Side-chain swaps in an antibody Fv against an EthD domain protein

The starting design is an antibody Fv modeled against a largely helical face of an EthD domain-containing protein from Mycosphaerellales. Its heavy chain (HC) covers a hydrophobic patch and nearby strand residues, while its light chain (LC) lies along the neighboring helices.

Target: MASSSSEGAYVTVSYPRTSTLEFNTDYYVNNHLAIVDKHWRQFGLKGWTVVHFPEGDASGQHTQAILHFDNVQQFEKAMAANIPEVMEDLKNYSNELPVRWYGKVLGRSG

Starting design: VH: QVQLQESGPGLVKPSQTLSLTCSFSGFSISGPYTGAGWIRQPSGKGLEWLAHINDLGSISYNPSLKSRLTISKDTSKNQVSLKITSVTAADTAVYFCAHLRKWGKYKEYWGQGTLVTVSS VL: DIQMTQSTSSLSASVGDRVTITCRASQSIDKVLNWYQQKPGKAVKLLIYYASSLQSGVPSRFSGSGSGTDYTLTISSLQQEDFATYFCQQGLDVPYTFGQGTKLEIK

All structures and binding outcomes here are predictions from a modeled interface, not measurements. Numbering is sequential along each chain, and residues without an HC or LC label belong to the target.

At the center, HC Y33 and HC W103 share the patch around M79. Salt bridges join HC D55 to R100 and LC D93 to K77, and LC Y49 hydrogen-bonds to E88. This design begins as the current lead, against which each mutant is compared.

LC Y50M replaces a CDR-L2 ring resting on I83 and P84. Predicted binding is reduced. The model cannot place this mutant reliably, so the idea that a flat ring suits that surface better than flexible methionine is only an inference.

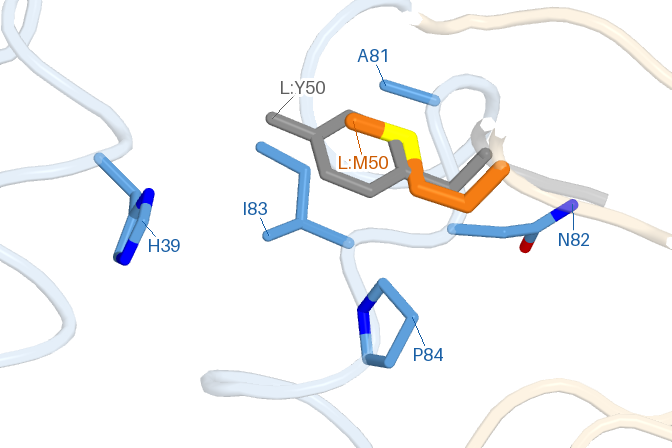
LC Y50M near target I83 and P84, with the old side chain gray, the new one orange and target residues blue. Only one of the repeated predictions is pictured each time, with dashes for its possible hydrogen bonds; the discussion ignores those that don't recur across predictions.

HC Y106Q changes the CDR-H3 tyrosine lying against N82. The predicted effect is negative. No trustworthy pose emerges here either, though glutamine may lack the broad face that tyrosine offers this loop.

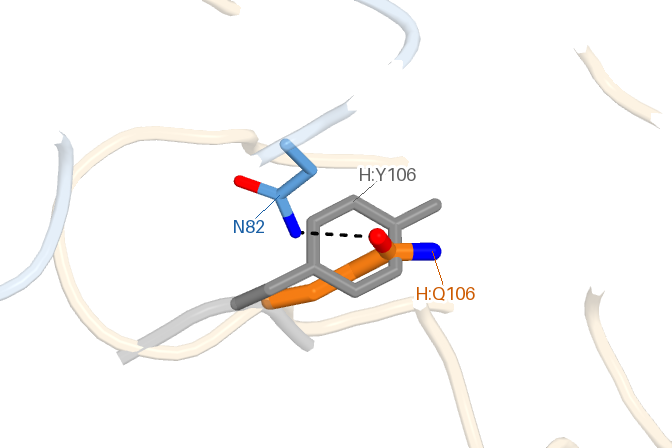
HC Y106Q beside target N82.

HC W103I swaps the CDR-H3 tryptophan that touches M79, M87, L90 and L97. Predicted binding is greatly improved, and this mutant becomes the current lead. Isoleucine keeps L90 and L97, while HC P32 now reaches L97 and HC Y33 reaches M87. A compact aliphatic side chain probably fits the leucines well and lets CDR-H1 settle closer.

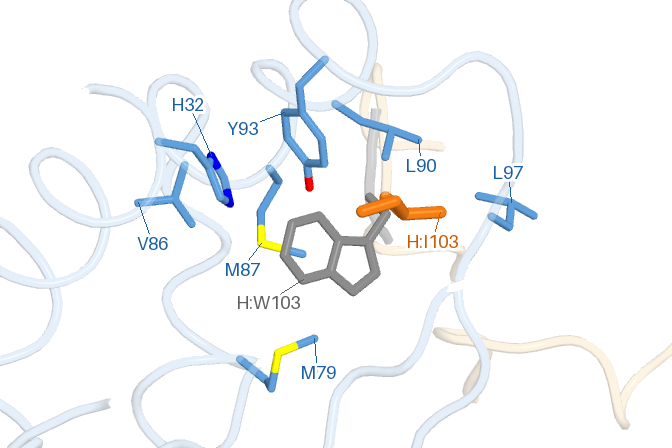
HC W103I among target M79, M87, L90 and L97.

HC K105F + HC Y106F alters neighbors that contact E88 and N82, respectively. The pair is predicted to be severely damaging. HC F105 only grazes E88, whereas HC F106 holds on to N82, which LC Y49 also meets. Removing a positive charge beside glutamate is a plausible cause, but the lost tyrosine hydroxyl could matter too.

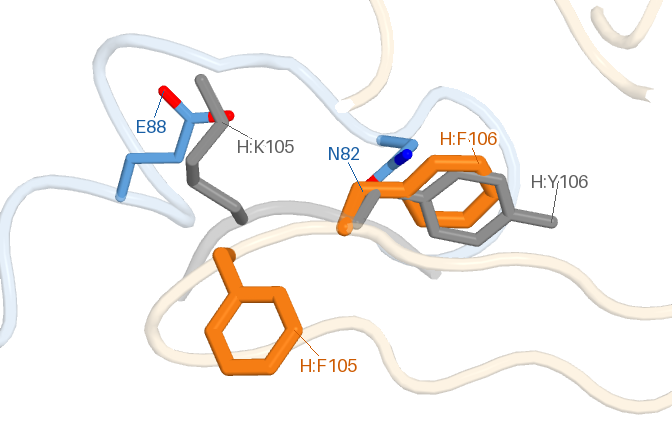
HC K105F + HC Y106F with target E88 and N82.

HC I103Y puts a tyrosine where isoleucine meets L90 and L97. By the model, this mutant is much less likely to bind. The ring still touches both leucines, but HC L56 loses Y102 and HC K102 loses M79. As with tryptophan, aromatic bulk here seems to keep the surrounding loops from seating well.

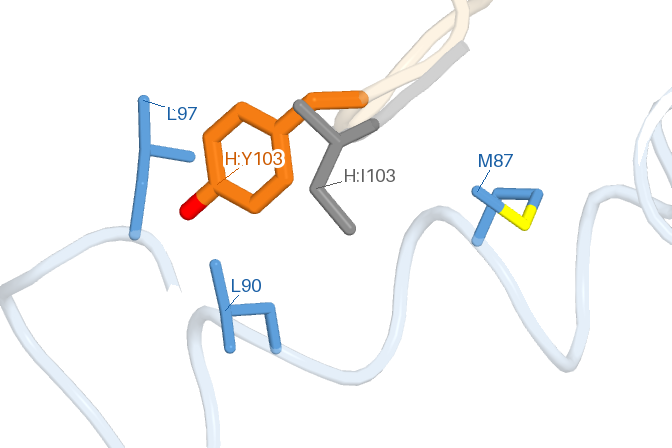
HC I103Y with target M87, L90 and L97.

LC G91N adds a side chain to a CDR-L3 glycine that just brushes A80. The predicted effect is strongly positive, and the swap joins the current lead. Asparagine hydrogen-bonds to the A80 backbone. Alanine's side chain offers no polar partner, but its main chain does, and a short amide apparently spans the gap.

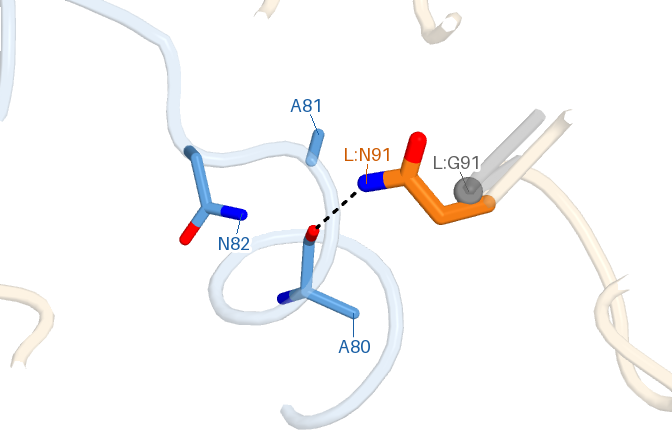
LC G91N next to target A80, A81 and N82.

HC S58Y + LC D30N changes a CDR-H2 serine hydrogen-bonded to E76 and a CDR-L1 aspartate in marginal contact with Q42. The combination is predicted to be advantageous, so both swaps enter the current lead. Tyrosine gives up the hydrogen bond but spreads across V72, Q73 and E76, and LC N30 hydrogen-bonds to Q42. HC L56 loses contact with F75. The gain could come from wider helix coverage, the new bond or both.

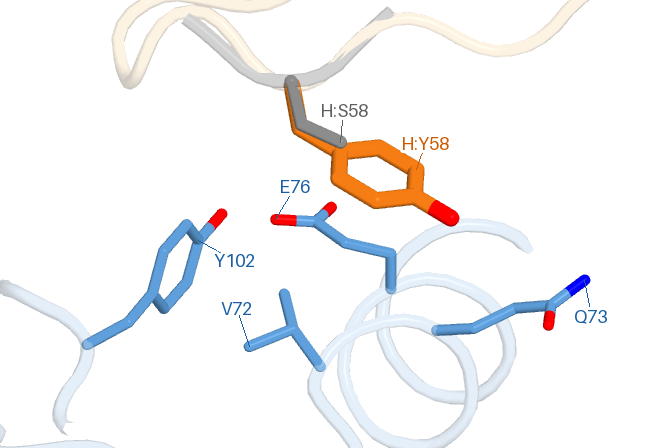
HC S58Y against target V72, Q73 and E76.

HC K102H exchanges a CDR-H3 lysine that leans on M79. Predicted binding is essentially unchanged, and the lead keeps lysine. Histidine hydrogen-bonds to N82 instead, perhaps an even trade of nonpolar contact for polar.

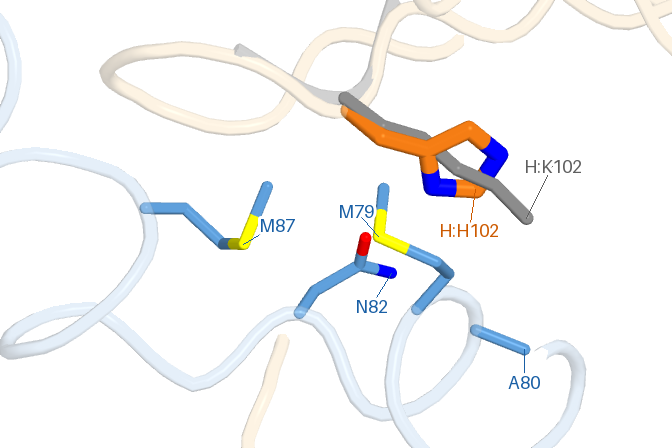
HC K102H near target M79 and N82.

HC G104R replaces a CDR-H3 glycine whose backbone hydrogen-bonds to that of M87. The swap is predicted to be tolerated, but is not carried forward. The bond survives, arginine reaches L90 and L97, and HC K102 bonds to N82, while HC Y33 loses L97. Gains and losses may cancel around a main-chain bond that either residue can make.

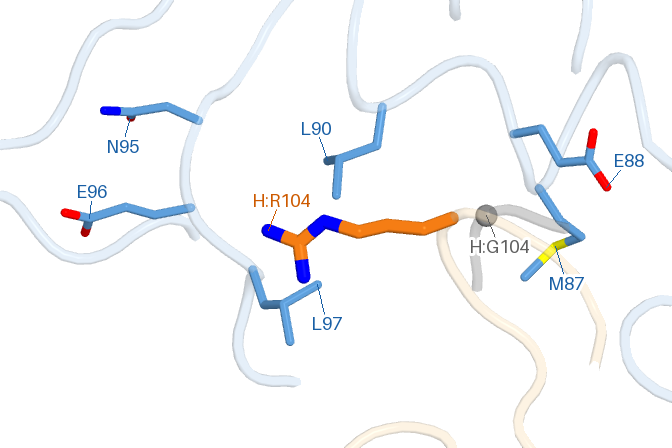
HC G104R with target M87, L90 and L97.

LC D93I swaps the CDR-L3 aspartate paired with K77. Predicted binding is reduced. Isoleucine finds no lasting partner, and HC Y33 slips off L97, although HC K102 gains a bond to N82. The likeliest cost is the salt bridge, which a hydrocarbon side chain cannot replace.

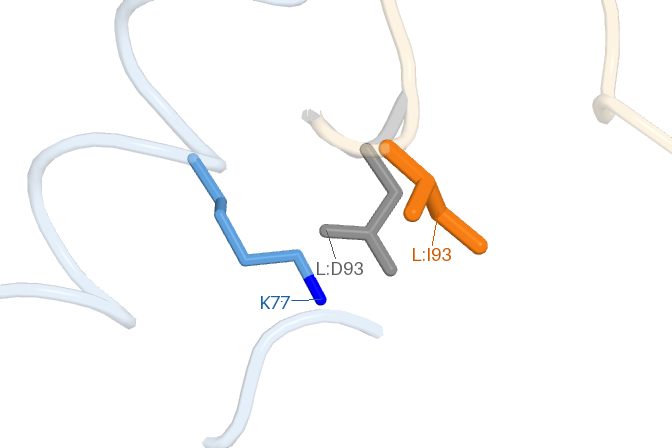
LC D93I beside target K77.

HC Y106D + LC Y50W changes the tyrosine on N82 together with the one on I83 and P84. The predicted effect is strongly negative. The Fv adopts a different pose, in which HC D106 has no stable contact and LC W50 lies against E22 and the stretch from K91 to N95, hydrogen-bonding to the K91 backbone. The tyrosines may help hold the original orientation, though neither swap can be blamed alone.

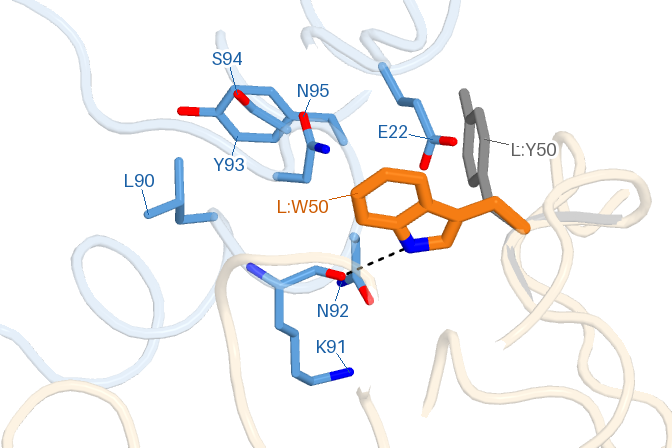
LC Y50W near target E22 and K91 to N95, with the old binder laid onto the new pose.

HC Y58R replaces the ring covering V72, Q73 and E76. This mutant is about as likely to bind, by the model, and tyrosine stays. Arginine turns to target Y102, touching it and bonding to its backbone. HC N54 loses its bond to E76, and HC K102 gains one to N82. This position seems able to use either of two neighboring surfaces.

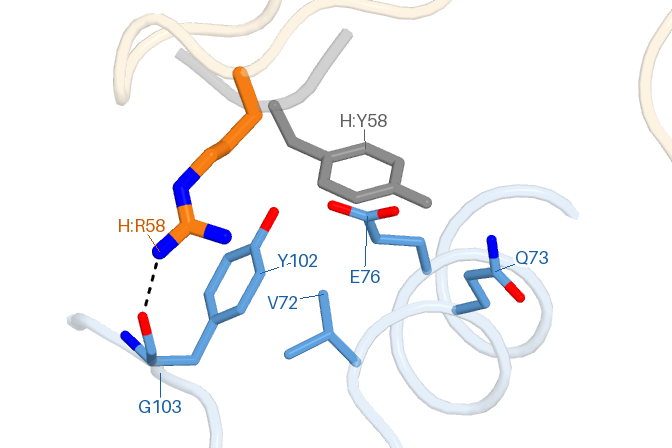
HC Y58R with target V72, Q73, E76 and Y102.

HC I103P + LC L92V alters the isoleucine on L90 and L97 and the CDR-L3 leucine on F43. Together they are predicted to be damaging. Proline retains only L97, valine scarcely reaches F43 or K77, and HC Y33 loses M87 and L97. HC K102 gains a bond to the M79 backbone. Thinner hydrophobic contact probably explains the decline, but each swap's share is unknown.

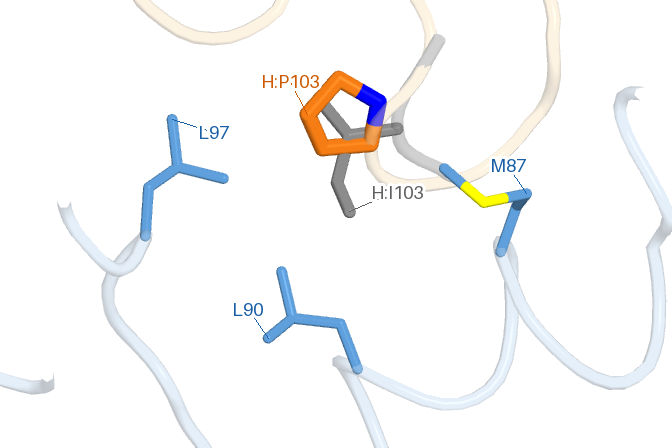
HC I103P near target M87, L90 and L97.

HC N54D puts an acid in place of the CDR-H2 amide that hydrogen-bonds to E76. The predicted effect is roughly neutral, and the lead is retained. Aspartate sits close to the likewise negative E76, while HC L56 regains F75. Repulsion would normally carry a cost, so the contacts do not fully explain this result.

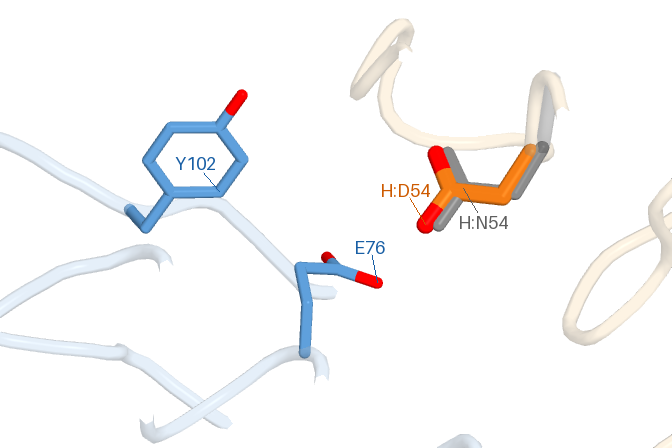
HC N54D beside target E76 and Y102.

LC Y96F removes the hydroxyl from a CDR-L3 tyrosine that skims A80. Predicted binding stays about level, so the swap is left out. Phenylalanine makes the same faint contact, suggesting that the hydroxyl contributes little.

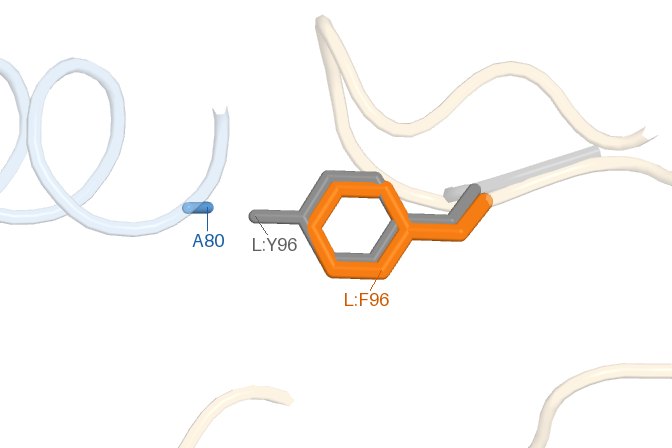
LC Y96F next to target A80.

HC K102Y substitutes tyrosine for the lysine against M79. It is predicted to be tolerated, without displacing the current lead. The ring also rests on M79. Since lysine, histidine and tyrosine fare alike, a positive charge appears unnecessary here.

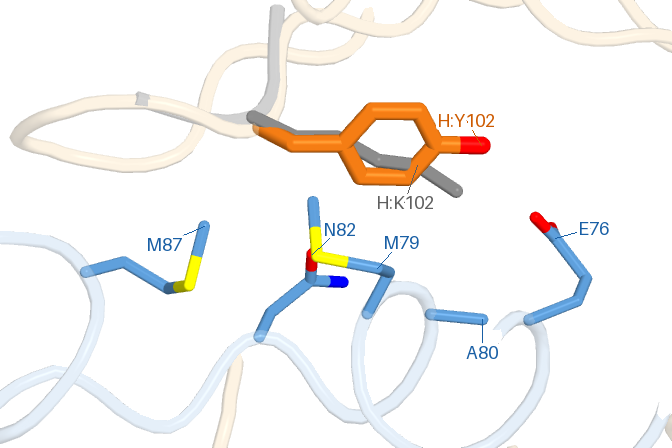
HC K102Y with target M79, A80 and N82.

The best design of the series carries HC S58Y + HC W103I + LC D30N + LC G91N. Its predicted binding is greatly improved over the start, and its interface is modeled with confidence.

Final design: VH: QVQLQESGPGLVKPSQTLSLTCSFSGFSISGPYTGAGWIRQPSGKGLEWLAHINDLGYISYNPSLKSRLTISKDTSKNQVSLKITSVTAADTAVYFCAHLRKIGKYKEYWGQGTLVTVSS VL: DIQMTQSTSSLSASVGDRVTITCRASQSINKVLNWYQQKPGKAVKLLIYYASSLQSGVPSRFSGSGSGTDYTLTISSLQQEDFATYFCQQNLDVPYTFGQGTKLEIK

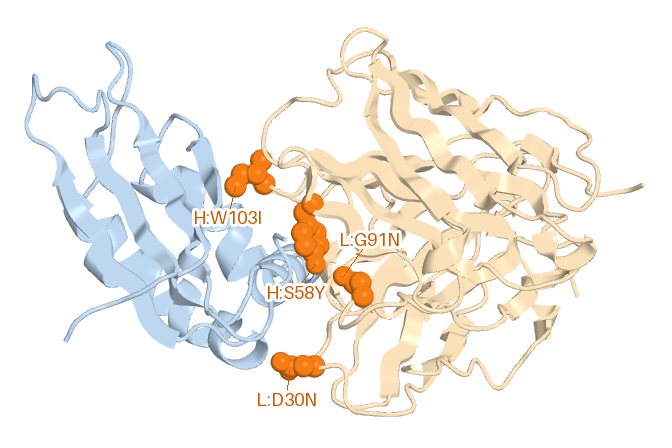
The whole final complex, with the target pale blue, the binder pale orange and side chains that differ from the start as orange spheres.

For this target, the predictions most clearly favor a compact aliphatic side chain at HC 103 against L90 and L97, with HC Y33 close alongside, and a short amide at LC 91 for the A80 backbone. They also favor an acid at LC 93 facing K77, and tyrosines at HC 106 and LC 50 over N82 to P84. Tyrosine at HC 58 and asparagine at LC 30 are supported as a pair, with arginine about as good at HC 58. The case for keeping HC K105 by E88 and HC I103's partner swap site, LC L92, on F43 rests only on double mutants.

HC 54, HC 102, HC 104 and LC 96 accept the swaps tried without predicted gain. What the predictions advise against is aromatic bulk at HC 103, giving up the K77 salt bridge, and replacing the two tyrosines over N82 to P84 with nonaromatic side chains.